The target was the PRD domain-containing protein from Propionispira, with the sequence: MKTKVLQQILRDASLDAEGNVLLKKTLDDIEEILIDTRNCIPDERYLAVGHHMAEVIKRAQRGEVLAKIDQDTEDQIEGSYKEKSRNILTSLKSLGDTTTSSSEIILLAIHLQCASNGF
The starting binder was a nanobody, numbered sequentially along its chain: EVQLQASGGGFVQPGGSLRLSCAASGYTINYYGMGWFRQAPGKEREFVSAIGTIFLRGTYYADSVKGRFTISRDNSKNTVYLQMNSLRAEDTATYYCAPNSDGLLVDREEEYYYWGQGTQVTVSS

Structure prediction before any mutation:
């Protein structure tokens, strides 16, 4: 349980009520994915992923689309992490279609892959 | 509590050099991009330089500092550096550092957290 770190993320992000609900849900989903690959998630990794998810939500709420991620970066990410990322971001589709853009999928997949590899 | 401390500012003559440091305390910052912004009196805060995460690597510079400033990261010291060479009067500002969530959108202040008080750089003859 990352209750202290979660409260720090919520304070830092200053999301609206809908945003806070979505942030908590997606972080629960991410934690479930990562538990099977590690005994625990380092607080620093959870904090970074939490800040990333807060920014995903903010971008979606303002309709912002990220620039395309270069192919060399995309090629480093295993397909399984892209699928896990897509699944998490799909739970945010109430905020619009930008949450499942290829750039958003790749960015979250980087966090998932790095955390699963013990970093 | 996470805190960022920028240091290394000072007075320097035009053409001189300074090295700024941005040290984190409270936890490691390995998973963040890190950035430098500066603000001169009467001006808006502006992007200076950023470095990506330990996984999504890259260095980024505002056009006004390219070729003169170099950003680097020392993870063993939990510190990011900004080497500033060939300083000019227009580089005079308070310099701030902060982590960026994933090292993208580097010129957007809203992507950065844990802003410190900054360090003053004054370039004057």
């Amino acid at each position: 349980m990352k209750t202290k770190v979660l409260q720090q993320i919520l304070r830092d992000a200053s999301l609206d009520a809908e945003g806070n609900v979505l942030l908590k849900k997606t972080l629960d989903d991410i934690e479930e994915i990562l538990i099977d690959t590690r005994n625990c998630i380092p607080d620093e990794r959870y904090l970074a992923v939490g800040h990333h998810m807060a920014e995903v939500i903010k971008r979606a709420q303002r309709g912002e689309v990220l620039a395309k991620i270069d192919q060399d970066t995309e090629d480093q990410i295993e397909g399984s992490y892209k699928e896990k990322s897509r699944n998490i971001l799909t739970s945010l589709k109430s905020l619009g279609d930008t949450t499942t853009s290829s750039s958003e999928i790749i960015l979250l997949a980087i966090h998932l892959q790095c955390a699963s590899n013990g970093f | 509590e996470v805190q960022l401390q920028a240091s290394g500012g000072g007075f320097v003559q035009p053409g001189g050099s300074l090295r700024l440091s941005c040290a984190a305390s409270g936890y490691t910052i390995n998973y963040y991009g890190m950035g430098w912004f500066r603000q001169a009196p009467g001006k808006e805060r502006e992007f200076v330089s950023a470095i990506g995460t330990i996984f999504l690597r890259g260095t980024y510079y505002a056009d006004s500092v390219k070729g003169r400033f170099t950003i680097s990261r020392d993870n063993s010291k939990n510190t990011v550096y900004l080497q500033m060479n060939s300083l000019r009067a227009e580089d005079t500002a308070t310099y701030y550092c902060a982590p960026n969530s994933d090292g993208l959108l580097v010129d957007r202040e809203e992507e950065y957290y844990y802003w410190g008080q900054g360090t003053q750089v004054t370039v004057s003859s």
Everything described below, structures and outcomes alike, was computed; no binding was measured in an assay.

### Candidate 1: Y32W, S101R, L105M and E111I

The first candidate carried one mutation in CDR1 and three in CDR3. In the parent, here the starting design, Y32 rested against target A48, S101 against H51 and L105 against L66. E111 lay along target E55, a residue of the same charge, while forming a salt bridge with R59.

Relative to the parent, this set of mutations was predicted to disfavor complex formation strongly, and the parent was retained. The variant could not be placed reliably on the target, so its new contacts are unknown. One plausible contributor was S101R, which put a long, charged side chain where a small one had sat against H51.

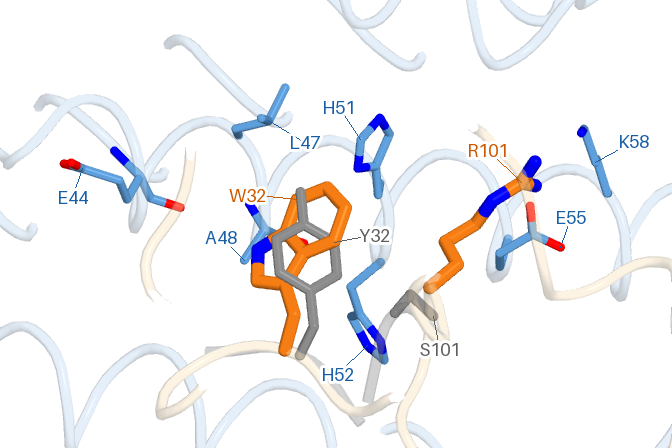
Close-up of S101R and Y32W, with the variant laid onto the parent's pose (old side chains gray, new ones orange, target residues blue), near target L47, A48, H51 and H52. The close-ups each come from a single predicted structure, whose polar contacts are dashed; only those that persist from model to model count as bonds in the text.

### Candidate 2: Y31F and T53S

Y31, in CDR1, lay against target E44, R45 and F119. T53, in CDR2, had no steady contact with the target. Both mutations were small: Y31F removed a hydroxyl group and T53S a methyl group.

The predicted effect on binding, judged against the parent, was a plain reduction, and the parent stayed as it was. No dependable arrangement of the variant emerged from the modelling. Phenylalanine keeps the aromatic ring but lacks tyrosine's polar hydroxyl, which may have suited the charged neighbors E44 and R45 less well.

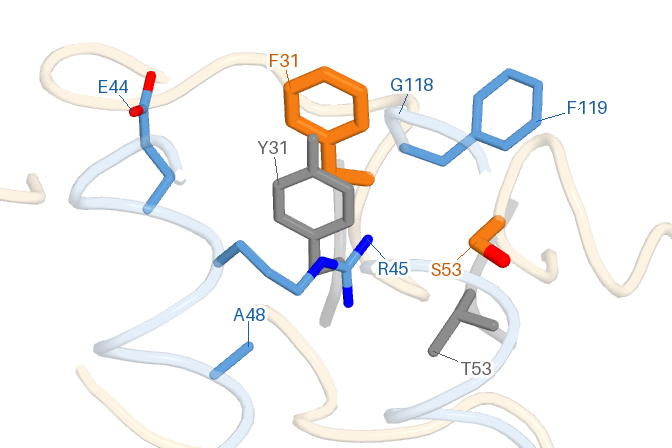
Close-up of Y31F and T53S near target E44, R45, A48 and F119.

### Candidate 3: T28R, Y32M and D102K

Two mutations fell in CDR1 and one in CDR3. T28 only grazed target E44, Y32 rested against A48, and D102 formed a hydrogen bond with H52.

This candidate was predicted to bind the target more loosely than the parent, by a plain margin, and was not carried forward. Its contacts could not be resolved with confidence. D102K replaced a negative side chain with a positive one, which probably cost the hydrogen bond with H52, although the other two mutations may have contributed.

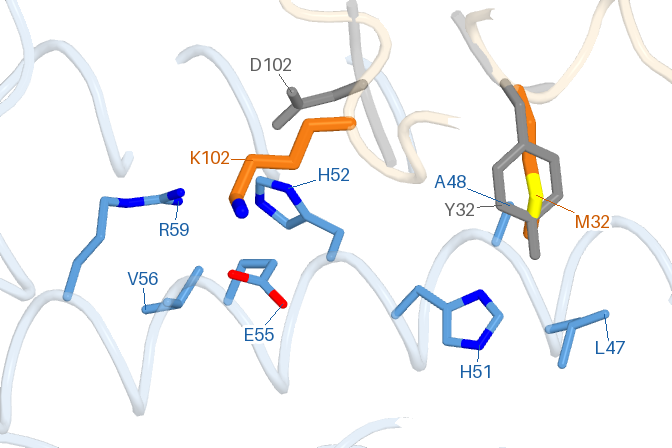
Close-up of D102K and Y32M, with the variant laid onto the parent's pose, near target A48, H51, H52, E55 and R59.

### Candidate 4: N30T, Y32P and R108K

N30, in CDR1, made no steady contact with the target, and its neighbor Y32 rested against A48. R108, in CDR3, formed a salt bridge with target E64 but also sat close to R62, which carries the same charge. R108K preserved that positive charge.

For this combination, predicted binding to the target was much lower, and the parent again stood. The model did not settle on a trustworthy interface. Y32P exchanged an aromatic side chain for a small, rigid one, and this may have disturbed both the contact with A48 and the loop itself.

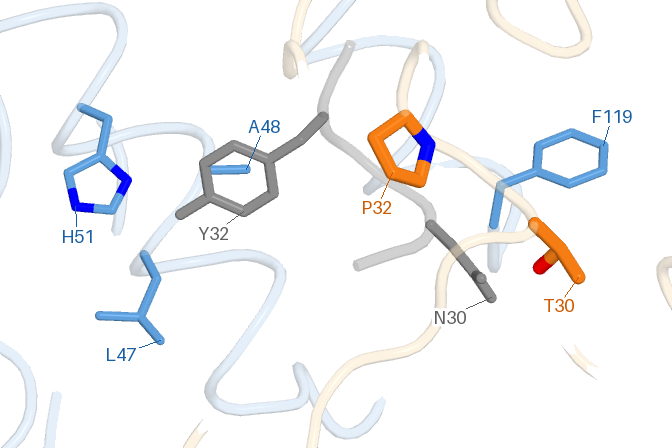
Close-up of Y32P and N30T near target L47, A48, H51 and F119.

### Candidate 5: T28L, Y32L and E111G

The same parent was next given two leucines in CDR1 and a glycine in CDR3. T28 grazed target E44 and Y32 lay against A48. E111 packed along E55 despite the like charge and held a salt bridge with R59.

The variant built from the parent was predicted to be plainly the stronger binder, and it became the new parent. L28 had no steady contact, L32 only skimmed A48, and G111 only skimmed E55. Elsewhere, the backbone of F55 gained a hydrogen bond to T73, L56 came to rest against I69, and the S101 side chain hydrogen-bonded to the backbone of A48. Removing the negative charge beside E55 may have helped, even at the cost of the salt bridge with R59, but the three mutations cannot be separated.

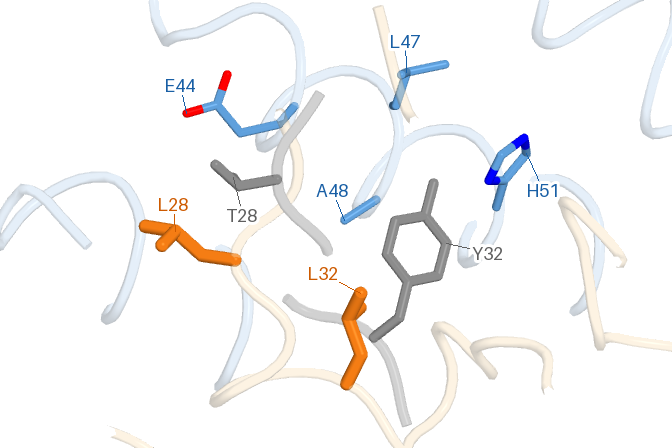
Close-up of Y32L and T28L near target E44, L47, A48 and H51.

### Candidate 6: Y27D, G111N, Y113S and Y114W

In the new parent, Y27 of CDR1 lay against target E44. In CDR3, G111 skimmed E55, Y113 covered D12 and H51 while hydrogen-bonding to E55, and Y114 rested on L47 and H51.

Relative to the parent, these mutations together were predicted to disfavor complex formation strongly, so they were dropped. The variant's position on the target remained uncertain. Y27D would have set a negative charge near the negative E44, a likely source of repulsion, though not necessarily the main one.

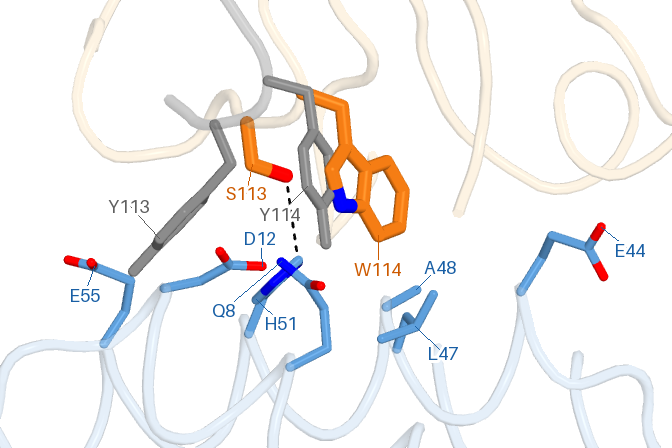
Close-up of Y114W and Y113S near target D12, L47, H51 and E55.

### Candidate 7: L56N and Y114F

L56, in CDR2, sat among target I69, T73, L107 and I110, a largely hydrophobic group. Y114, in CDR3, lay against L47 and H51; Y114F kept its ring and removed the hydroxyl.

The predicted effect on binding, judged against the parent, was a large reduction, and the parent was unchanged. No reliable contacts could be assigned to either new residue. Asparagine is polar and would be expected to suit the surroundings of I69, L107 and I110 poorly, though the contribution of Y114F remains unknown.

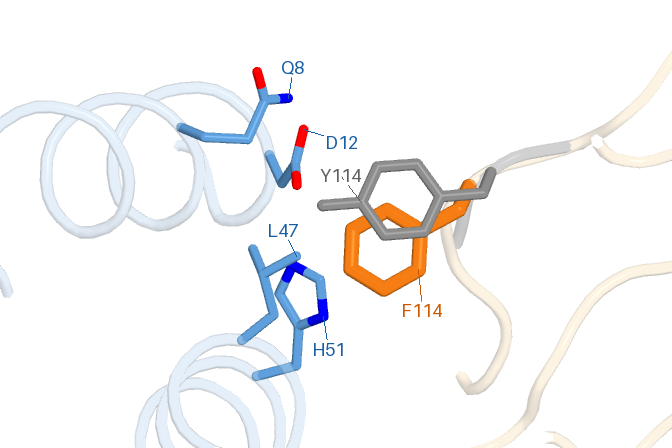
Close-up of Y114F, with the variant laid onto the parent's pose, near target Q8, D12, L47 and H51.

### Candidate 8: Y31F, L56F, D102N and G111S

This candidate touched all three CDRs. Y31 lay against target R45 and F119, and L56 filled the space between I69, T73, L107 and I110. D102 hydrogen-bonded to H52, packed against E55 despite the like charge, and formed a salt bridge with R59. G111 skimmed E55.

The combination was predicted to bind the target far more loosely than the parent and was set aside. Its interface could not be modelled with confidence. D102N removed the negative charge that had paired with R59, a likely loss, although three other mutations accompanied it.

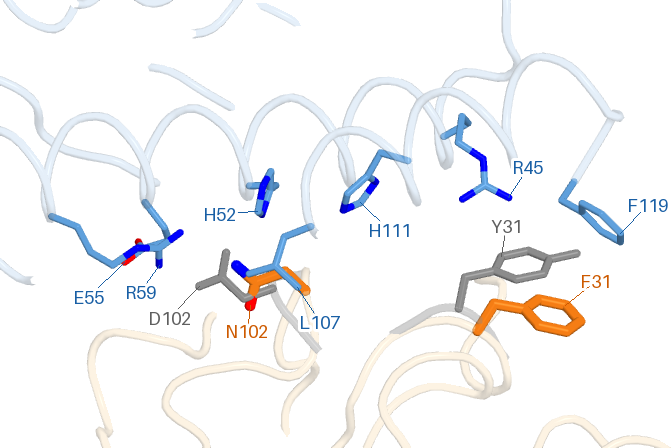
Close-up of Y31F and D102N, with the variant laid onto the parent's pose, near target R45, H52, E55, R59 and F119.

### Candidate 9: L28T, L32Q, L105G and G111E

L28, in CDR1, and L105, in CDR3, had no steady contact with the target in the parent. L32 skimmed A48, and G111 skimmed E55. G111E restored the glutamate of the starting design.

For these mutations, predicted binding to the target was much lower, and the parent was kept. Here the contacts could be read. T28 and G105 still had no steady contact, while Q32 skimmed R45 and A48. E111 packed against E55 and formed a salt bridge with R62, but binder E110 lost its own salt bridge with R62, and S101 lost its packing against A48. The return of a negative charge at position 111, beside E55, may have been unfavorable.

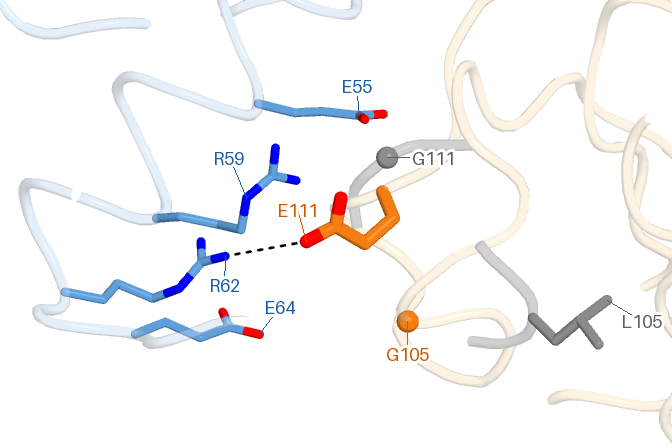
Close-up of G111E and L105G near target E55, R59, R62 and E64.

### Candidate 10: Y31W, S101Y and D102R

Y31 lay against target R45 and F119. S101 nestled against A48, H51 and H52, its side chain hydrogen-bonded to the backbone of A48 and its own backbone hydrogen-bonded to H111. D102 held its hydrogen bond with H52 and salt bridge with R59, next to E55.

The variant built from the parent was predicted to be much the weaker binder, and it was not adopted. The modelling gave no secure view of its contacts. D102R would have faced R59 with a like charge instead of an opposite one, a probable penalty, while the effects of the two larger aromatic residues could not be separated from it.

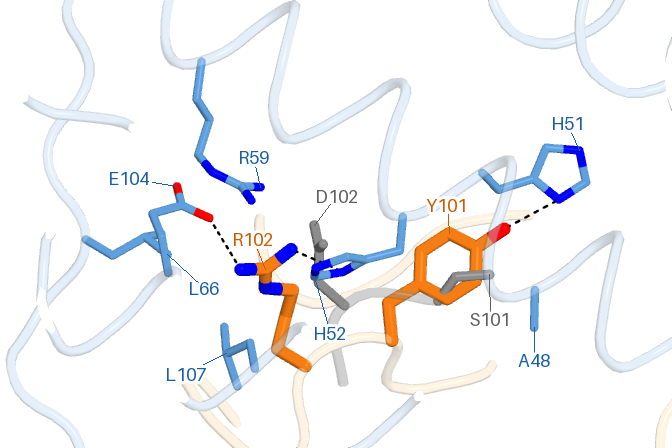
Close-up of D102R and S101Y near target A48, H51, H52, R59 and L107.

### Candidate 11: G26M, D102T, Y113W and Y114W

G26, at the edge of CDR1, grazed target E44. D102 again bridged H52 and R59 beside E55. Y113 covered D12 and H51 and hydrogen-bonded to E55, while Y114 rested on L47 and H51.

Relative to the parent, this set was predicted to disfavor complex formation by a wide margin, and the parent remained. How the variant would sit on the target was left unresolved. Threonine is uncharged, so D102T could not have maintained the salt bridge with R59; whether the tryptophans also did harm cannot be told.

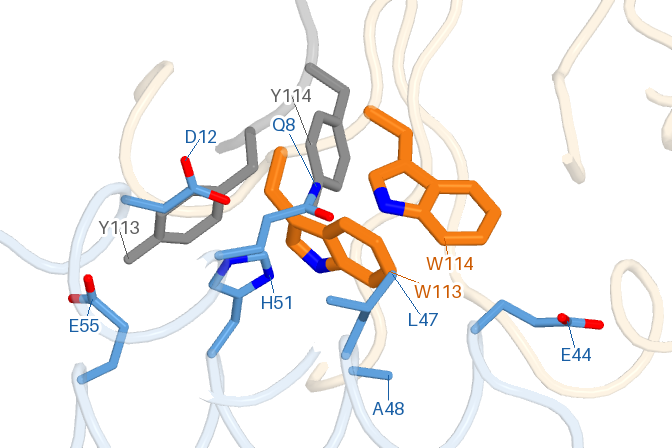
Close-up of Y113W and Y114W near target D12, L47, A48, H51 and E55.

### Candidate 12: L104I and Y114G

Both mutations were in CDR3. L104 packed against target L66 and L107, and L104I retained a hydrophobic side chain of the same size. Y114 lay on L47 and H51, and Y114G removed its side chain altogether.

The predicted effect on binding, judged against the parent, was a plain improvement, and this candidate became the parent. I104 kept both leucine contacts, and G114 had no steady contact. Y113 gained L47 but lost D12, while S101 lost its contact and hydrogen bond with A48. The small glycine may have left room for Y113 beside L47, although the contacts lost elsewhere make the gain only partly explained.

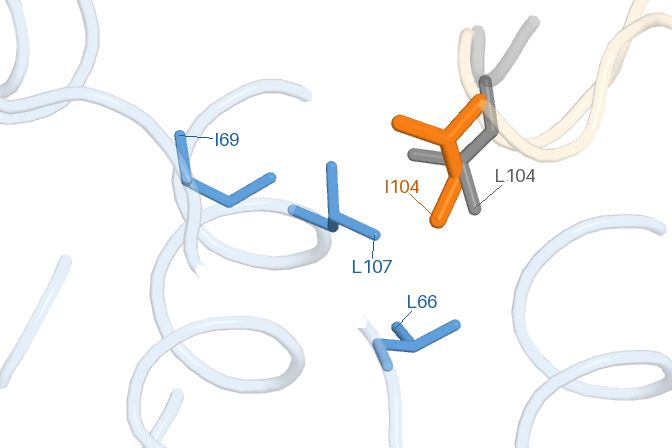
Close-up of L104I near target L66, I69 and L107.

### Candidate 13: Y31E, F55Y, G111A and Y113W

Y31 now lay against target C114 and F119. F55, in CDR2, packed on Q76, I77, I110 and C114, with its backbone hydrogen-bonded to T73. G111 skimmed E55, and Y113 rested on L47, A48 and H51.

This candidate was predicted to bind the target more tightly than the parent, by a plain margin, and it replaced the parent. E31 formed a salt bridge with R45 and still touched C114. Y55 kept the T73 hydrogen bond and every packing partner except I77, A111 still skimmed E55, and W113 kept all three of its contacts. S101 regained its hydrogen bond to the backbone of A48, whereas I104 and L105 lost L66. The opposite charges of E31 and R45 offer a likely reason, but not an isolated one.

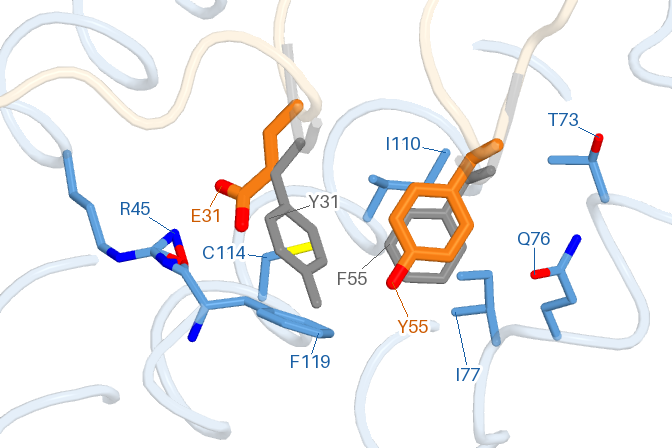
Close-up of F55Y and Y31E near target R45, T73, Q76, I110 and C114.

### Candidate 14: E31L, L56Y, E110N and W113L

E31 held its salt bridge with target R45 and touched C114. L56 sat among I69, T73, L107 and I110, E110 brushed E55 and K58, and W113 covered L47, A48 and H51.

For this combination, predicted binding to the target was much lower, and the parent was retained. No contacts could be assigned with confidence. E31L necessarily removed the charge that had paired with R45, which may explain part of the loss.

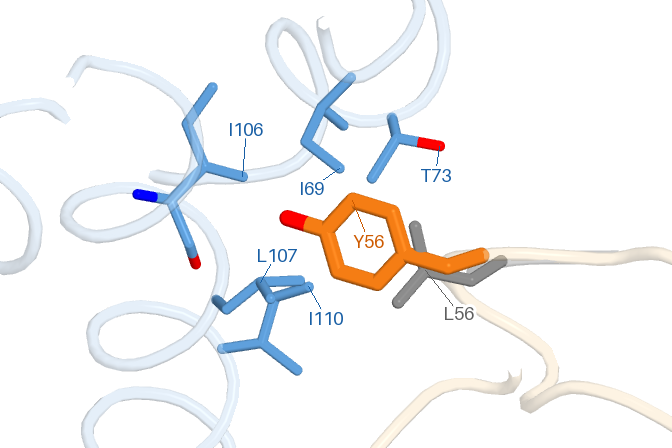
Close-up of L56Y, with the variant laid onto the parent's pose, near target I69, T73, L107 and I110.

### Candidate 15: L28Q, S101T and W113S

L28 now lay against target F119. S101 touched H51 and H52, with its side chain hydrogen-bonded to the backbone of A48 and its backbone to H111. W113 rested on L47, A48 and H51.

The variant built from the parent was predicted to be far the weaker binder and went no further. Its placement on the target was not dependable. Serine is too small to replace the broad aromatic surface of W113, a likely cost, though L28Q and S101T may have added to it.

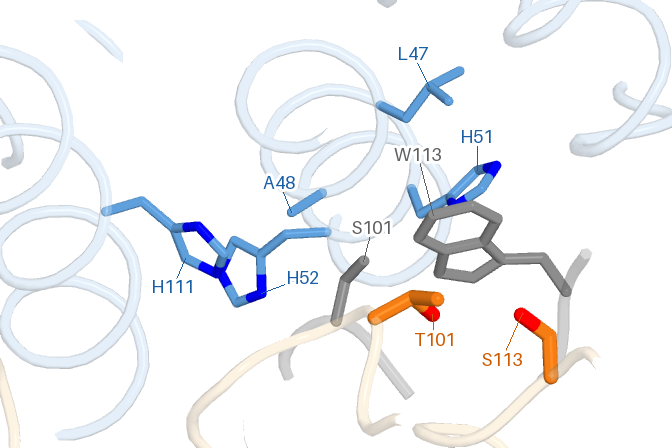
Close-up of S101T and W113S near target L47, A48, H51, H52 and H111.

### Candidate 16: R108D and W113L

R108 sat near target R62, which carries the same charge, and R108D reversed the binder's charge there. W113 covered L47, A48 and H51, and W113L kept a hydrophobic but smaller, non-aromatic side chain.

Relative to the parent, the pair was predicted to disfavor complex formation strongly, and the parent stood. The new contacts could not be established. The loss of aromatic surface at position 113 may have mattered; any relief of repulsion at R62 evidently did not compensate.

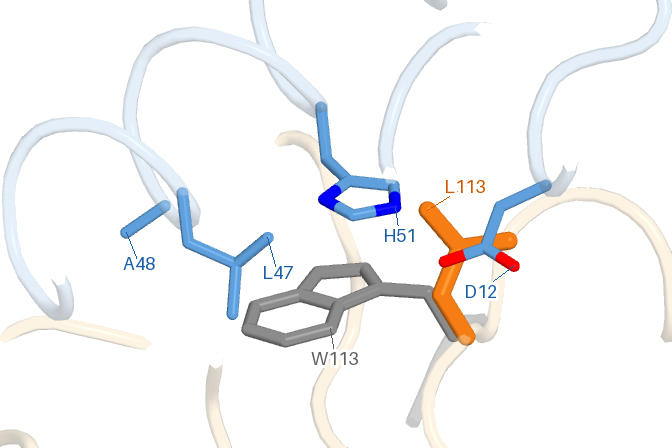
Close-up of W113L, with the variant laid onto the parent's pose, near target D12, L47, A48 and H51.

### What the target favors in a binder

The best design overall was candidate 13, predicted to bind far more strongly than the starting nanobody: EVQLQASGGGFVQPGGSLRLSCAASGYLINELGMGWFRQAPGKEREFVSAIGTIYLRGTYYADSVKGRFTISRDNSKNTVYLQMNSLRAEDTATYYCAPNSDGILVDREEAYWGWGQGTQVTVSS

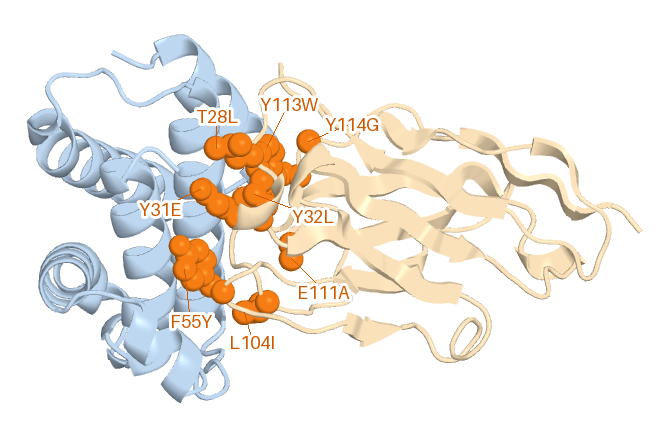
The whole final complex, with the target in pale blue, the binder in pale orange, and the side chains that differ from the start as orange spheres.

Because every candidate combined mutations, these lessons describe what the predictions favor, not the proven effect of any single residue.

CDR3 carries much of the interface. The predictions favor a small serine at 101, beside target A48, H51 and H52, and an aspartate at 102, which can pair with H52 and R59. Every candidate that replaced either residue fared worse. Position 113 favors a broad aromatic side chain over L47, A48 and H51: tryptophan appears in the best design, while serine and leucine appeared only in losing combinations. Glycine at 114 was favored where bulky aromatic replacements were not. A hydrophobic residue suits 104, near L107.

In CDR2, leucine at 56 suits the pocket formed by I69, T73, L107 and I110; asparagine, phenylalanine and tyrosine all came with losses. An aromatic residue at 55 can cover Q76, I110 and C114 while its backbone reaches T73.

In CDR1, glutamate at 31 can pair with R45, and leucine at 28 can rest against F119. Leucine at 32 was kept in the best design, though its contact was slight.

The predictions advise against adding negative charge near E44 or E55, reversing the charge at 102, or placing polar residues among the hydrophobic side chains around L56. At 111, glycine and alanine accompanied gains, while isoleucine, asparagine, serine and glutamate accompanied losses; the contacts there were too slight to explain the whole pattern.